Substitutions in a minibinder against a Streptococcus suis HNH endonuclease family protein

The starting design is a 91-residue helical minibinder that sits against a Streptococcus suis HNH endonuclease family protein, possibly a single domain of it.

Target: MNDIFNYAFNFIDYVLWKNQNNLQEYFFDSRNFRFTYRRSVEHWYPQNPNFEDSGMLRMSDSLLHSFGNLCIITDSQNSKFGNSRPQAKYSQWEKIFGNQSLKLQWMAKLTGNSDDNWNSEVIRGHEDKILTLVKEFFESTKNI

Starting design: MSEEAQMSRQELLKFLEKLINVTRTSEEDDPNLLDKIQKIVEEFADSPFFKKYAKAMKEISEKYPPDSPEFNKARQEVFLKFFDELFGKKQ

Binder helix 1 lays nonpolar side chains along target Phe11, Phe67 and Val134, with salt bridges alongside. Helices 2 and 3 cover target Ile4, Phe5 and Tyr7, while helix 4 meets an aromatic surface around target Tyr14 and Phe35. All structures and outcomes here are computed rather than measured, with each change judged from the predicted interface. Every variant is built on and compared with the template, the best design so far. Substitutions are always in the binder.

1. Arg75→Trp/Phe87→Gln. In helix 4, Arg75 hydrogen-bonds to target Asn6 and touches Tyr37, while Phe87 nestles among target Phe11, Tyr14, Phe137, Phe138 and Thr141. The variant matches the template in silico and is not kept. Trp75 spreads across target Asn10 and Phe35 to Tyr37, and Gln87 hydrogen-bonds to target Tyr14, perhaps offsetting lost packing.

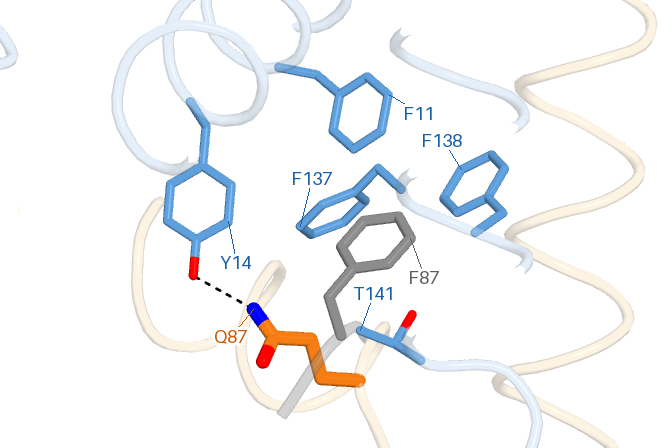
Phe87→Gln beside target Phe11, Tyr14 and Phe137, with the old side chain gray, the new one orange and target residues blue. The close-ups each come from a single predicted structure, whose polar contacts are dashed; some don't hold up in repeat predictions, and the text doesn't count them.

2. Arg75→Gln/Lys89→Leu. Arg75 contacts target Asn6 and Tyr37, and loop residue Lys89 grazes target Lys18. Predicted performance is unchanged, so the template stays. Gln75 hydrogen-bonds to the backbone of target Tyr37 and Leu89 reaches target Ile144. Binder Tyr53 takes over the bond to Asn6, which may make arginine dispensable.

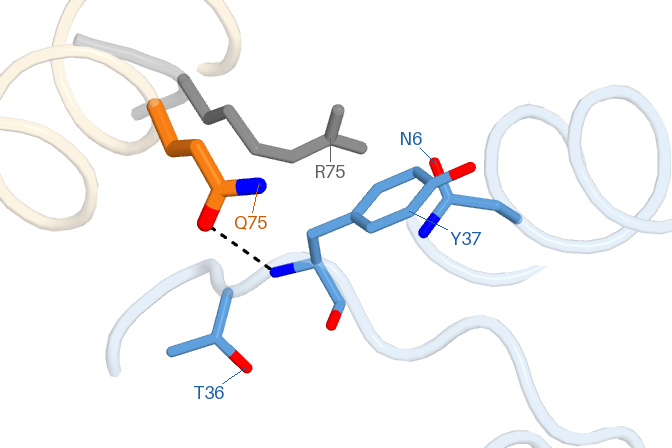
Arg75→Gln with target Asn6, Thr36 and Tyr37.

3. Gln76→Ala/Lys89→Ile. Gln76, in helix 4, rests on target Phe35 and hydrogen-bonds to its backbone, while Lys89 is peripheral. The variant ties in silico and is set aside. Ala76 keeps the packing without the bond, and Ile89 only skims the target, suggesting that the bond contributes little.

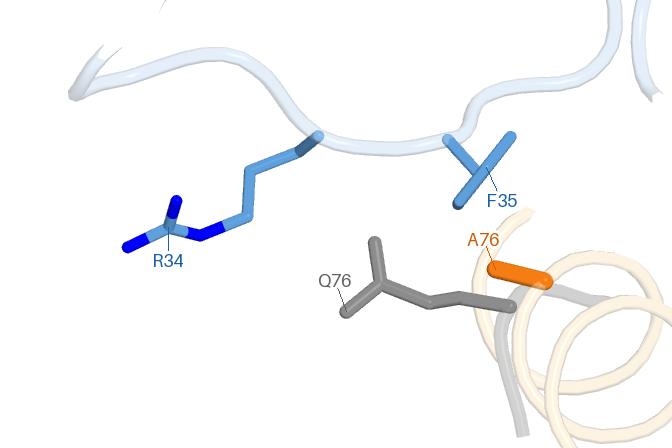
Gln76→Ala with target Arg34 and Phe35.

4. Leu19→Trp/Asp29→Lys. Leu19, in helix 1, touches target Phe5, and loop residue Asp29 lies near the like-charged target Asp61. The computed result is level, leaving the template in place. Trp19 extends to target Phe9, Ser66, Phe67 and Leu70, while Lys29 finds no stable partner. Binder Leu16 loses some packing, possibly cancelling the gain.

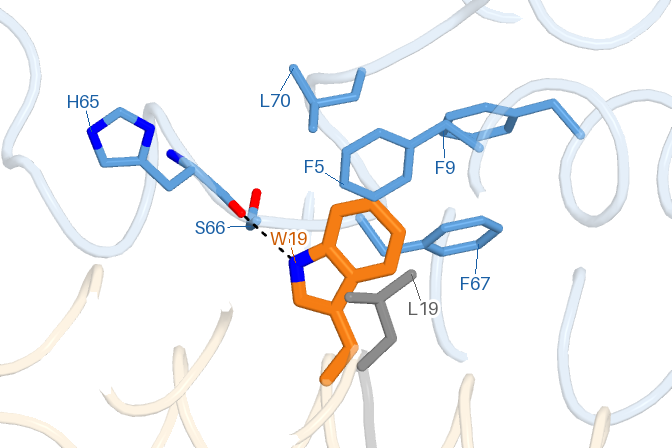
Leu19→Trp with target Phe5, Phe9, Phe67 and Leu70.

5. Val41→Phe/Phe87→Thr. Val41, in helix 2, covers target Ile4 and Phe5, and Phe87 occupies the aromatic patch. The pair performs comparably in silico and is dropped. Phe41 adds target Met1, while Thr87 hydrogen-bonds to target Tyr14 and still touches Phe11 and Phe137. Position 87 apparently does not require a ring.

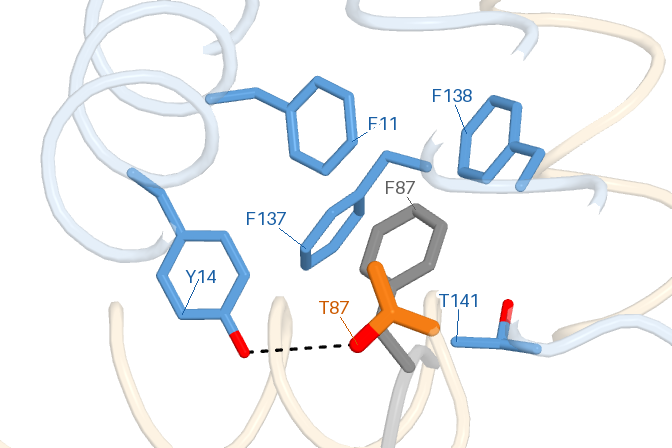
Phe87→Thr with target Phe11, Tyr14, Phe137 and Thr141.

6. Phe49→Glu/Arg75→Gln. Phe49, in helix 3, brushes target Tyr7, and Arg75 meets target Asn6 and Tyr37. The predictions show no real difference, and the template stands. Glu49 hydrogen-bonds to Tyr7 and Gln75 to the Tyr37 backbone, but weakened helix 4 contacts with target Tyr14 and Phe35 may balance these.

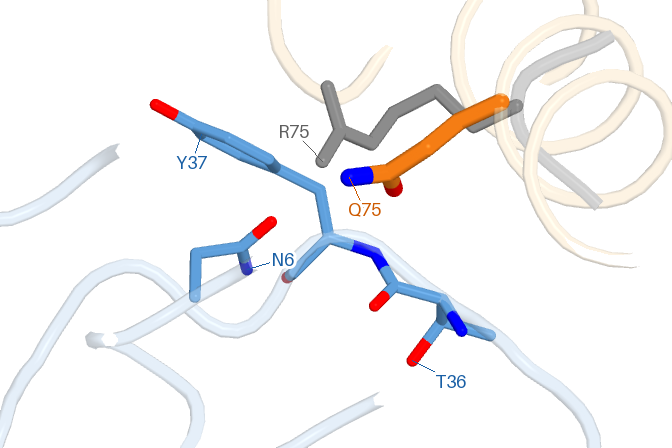
Arg75→Gln beside target Asn6 and Tyr37.

7. Leu16→Lys/Phe49→Tyr. Leu16, in helix 1, lies against target Ile12, Phe67 and Val134, whereas Phe49 only brushes target Tyr7. The variant severely underperforms in silico and is discarded. It yields no reliable model of the complex. Burying a lysine charge in a hydrophobic site is the likely cause, although Tyr49 is not tested alone.

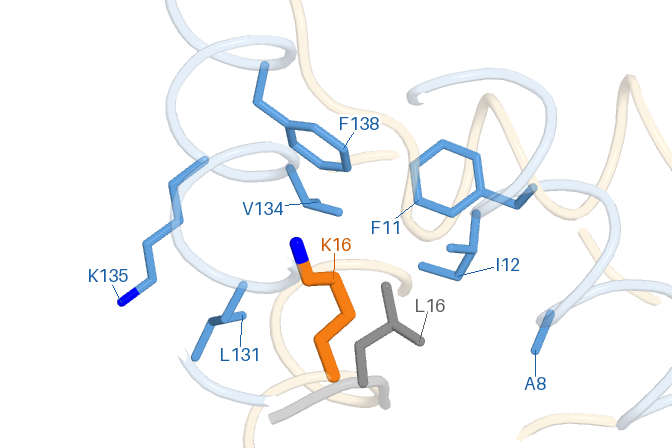
Leu16→Lys, laid onto the earlier design's pose, with target Phe11, Ile12 and Val134.

8. Phe83→Met/Phe87→Met. In helix 4, Phe83 touches target Tyr7, Phe11 and Tyr14, one turn from Phe87 on the aromatic patch. This variant outperforms the template in silico and replaces it. Met83 contacts target Phe11 and Tyr14, Met87 contacts Tyr14 and Phe137, and binder Phe79 and Leu86 now reach Phe11. Flexible methionines may let the helix settle better among the target's rings, though neither can be credited individually.

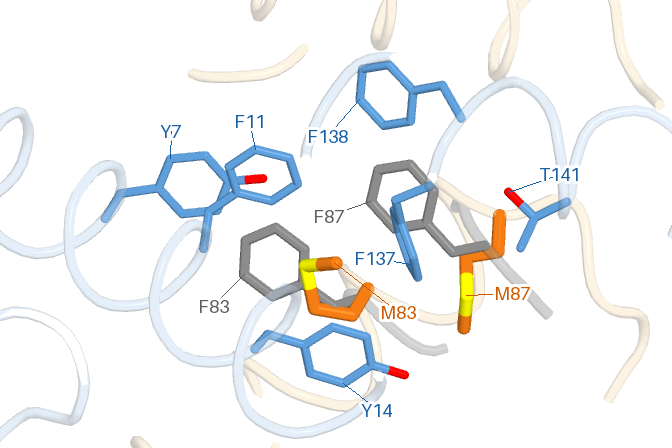
Phe83→Met/Phe87→Met with target Tyr7, Phe11, Tyr14 and Phe137.

9. Phe15→Gln/Leu80→Val. Phe15, in helix 1, rests on target Ile4, and Leu80, in helix 4, spans target Tyr14 and Phe35. In silico the pair underperforms by a wide margin and is rejected. Gln15 makes no lasting target contact, and Val80 retains only Phe35. Lost hydrophobic coverage at either site could be responsible.

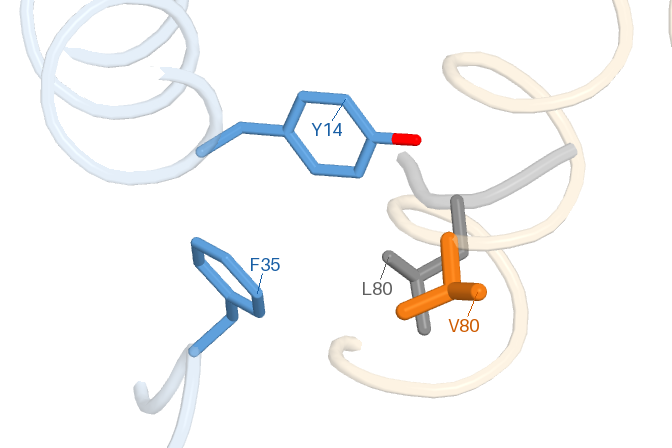
Leu80→Val with target Tyr14 and Phe35.

10. Val41→Leu/Phe50→Tyr. Val41 now touches target Met1, Ile4 and Phe5, while Phe50, in helix 3, meets target Asp3, Ile4 and Tyr7. The variant outperforms in silico and becomes the template. Leu41 keeps the same partners, and Tyr50 keeps Ile4 and Tyr7. Leucine may fill the space more snugly, but the contacts do not explain the gain.

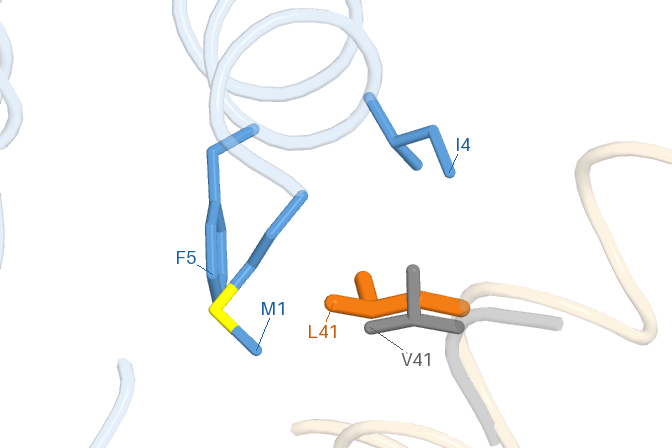
Val41→Leu with target Met1, Ile4 and Phe5.

11. Leu16→Ile/Ala45→Gly. Leu16 contacts target Phe11, Phe67 and Val134, and Ala45, in helix 2, touches target Ile4. The variant is on a par in silico and is not adopted. Ile16 retains only Phe11, and Gly45 hardly reaches Ile4. Taken with Lys16, this suggests that hydrophobicity matters more than exact shape at position 16.

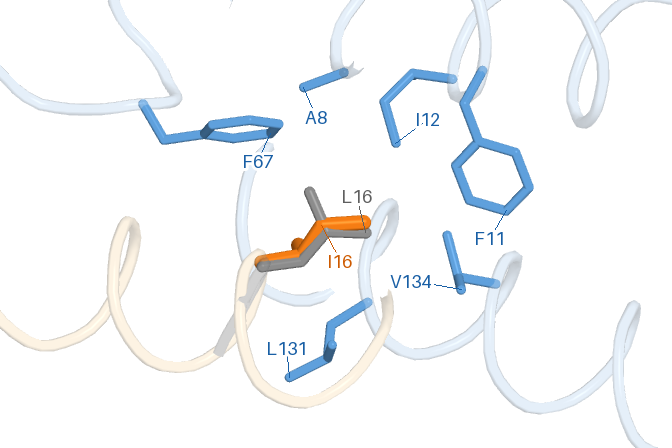
Leu16→Ile with target Phe11, Phe67 and Val134.

12. Leu33→Phe/Tyr53→Ala. Leu33, in helix 2, sits on target Ser62 and His65, and Tyr53, in helix 3, on target Tyr7. The variant underperforms in silico, so the template is retained. Phe33 trades His65 for target Asp61, while Ala53 still touches Tyr7. A bulky ring may fit that polar edge poorly, or alanine may cover too little of Tyr7.

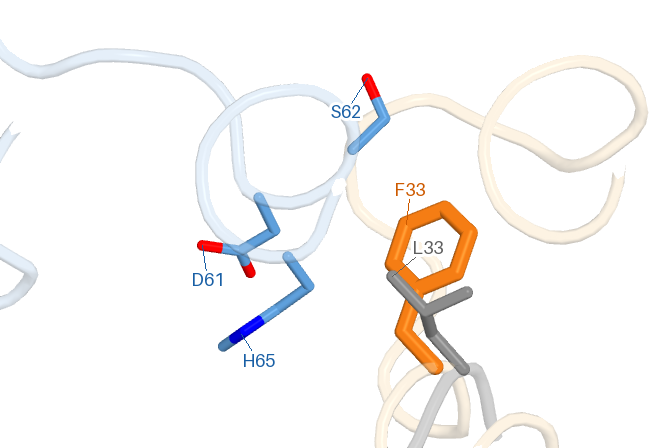
Leu33→Phe with target Asp61, Ser62 and His65.

13. Leu34→Ile/Leu41→Lys. In helix 2, Leu34 touches target His65, and Leu41 covers target Met1, Ile4 and Phe5. Computed performance holds steady, and neither substitution is carried forward. Ile34 keeps His65, and Lys41 loses only Met1. Lysine's aliphatic stem can presumably pack here while its charge reaches solvent.

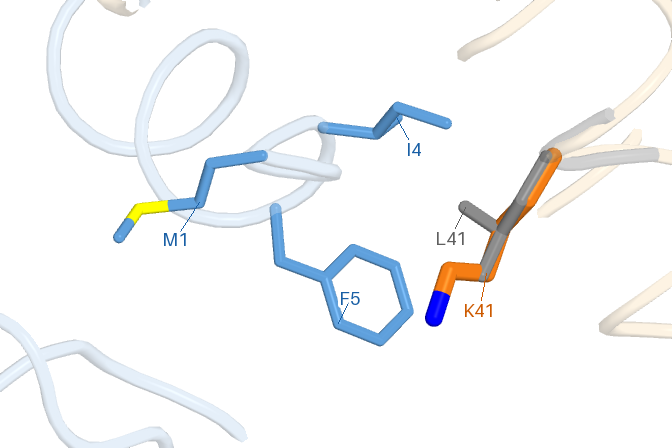
Leu41→Lys with target Met1, Ile4 and Phe5.

14. Glu17→Asp/Asp84→Asn. Glu17, in helix 1, touches target Leu131 and forms a salt bridge with Lys135, while Asp84, in helix 4, grazes target Tyr14. The variant draws level in silico and is passed over. The shorter Asp17 loses the bridge and Asn84 stays marginal, so this ion pair seems expendable.

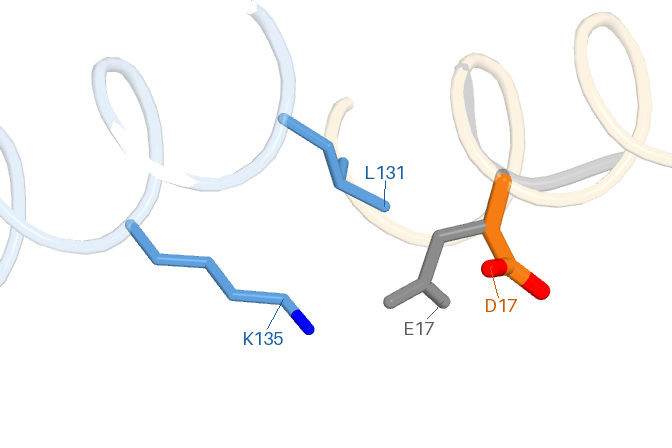
Glu17→Asp with target Leu131 and Lys135.

15. Arg75→Glu/Met87→Phe. Arg75 leans on target Tyr37, and Met87 now touches target Phe137 and Thr141. The pair underperforms the template in silico and is not kept. Glu75 gains a salt bridge with target Arg39 and Phe87 regains target Phe11 and Phe138, yet binder Phe71, Leu86 and Lys89 lose contacts. Either substitution might unsettle helix 4.

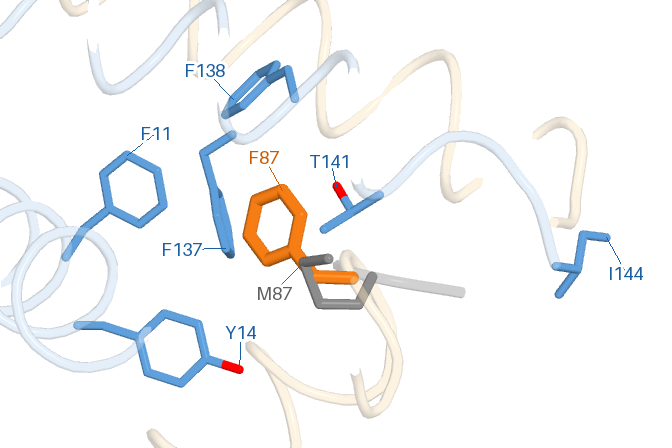
Met87→Phe with target Phe11, Phe137, Phe138 and Thr141.

16. Leu13→Val/Phe79→Tyr. Leu13, in helix 1, touches target Lys135, and Phe79, in helix 4, sits among target Asn10, Phe11, Tyr14 and Phe35. The variant underperforms heavily in silico and is discarded. Val13 adds target Phe138, but Tyr79 loses Phe11 and Tyr14. The hydroxyl may be hard to bury there, though valine's poorer helix propensity could also contribute.

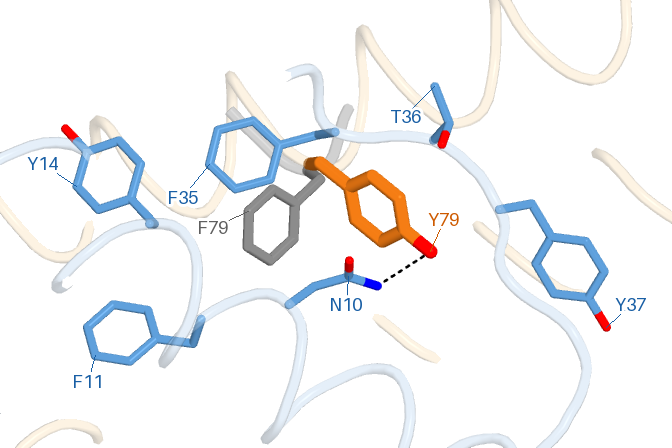
Phe79→Tyr with target Asn10, Phe11, Tyr14 and Phe35.

The best design is variant 10, which carries Val41→Leu/Phe50→Tyr/Phe83→Met/Phe87→Met. It far outperforms the starting design in silico, and its interface is predicted with confidence.

Final design: MSEEAQMSRQELLKFLEKLINVTRTSEEDDPNLLDKIQKILEEFADSPFYKKYAKAMKEISEKYPPDSPEFNKARQEVFLKFMDELMGKKQ

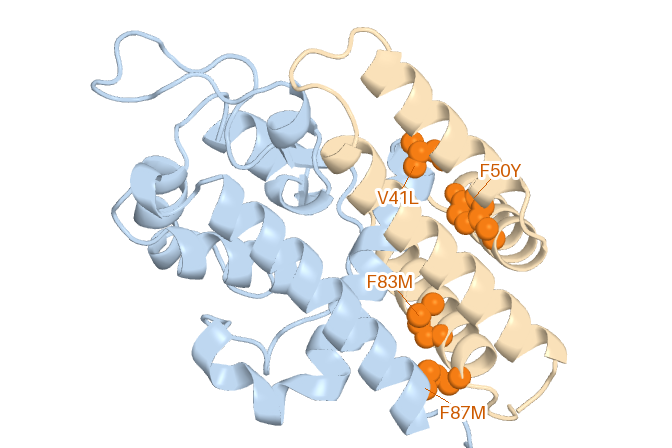
The final complex, with the target pale blue, the binder pale orange and side chains that differ from the start as orange spheres.

The predictions favor a binder that covers this target's hydrophobic surface with well-fitted nonpolar side chains. That means an aliphatic residue at binder position 16 against target Phe11 and Phe67, Phe15 over target Ile4, and Phe79 and Leu80 against target Tyr14 and Phe35. They prefer methionines together at 83 and 87, and Leu41 together with Tyr50 near the target's N-terminus. Binder Arg9, Thr23, Arg24 and Glu28 supply polar contacts, but their importance is untested.

Binder positions 17, 41, 76 and 89 appear tolerant, and extra hydrogen bonds or salt bridges bring no evident predicted benefit. The changes to avoid, each seen only as part of a pair, are chiefly a charge at 16, polarity at 15 or 79, and shorter side chains at 13 or 80. The predictions also disfavor Phe33 with Ala53, and Glu75 with Phe87.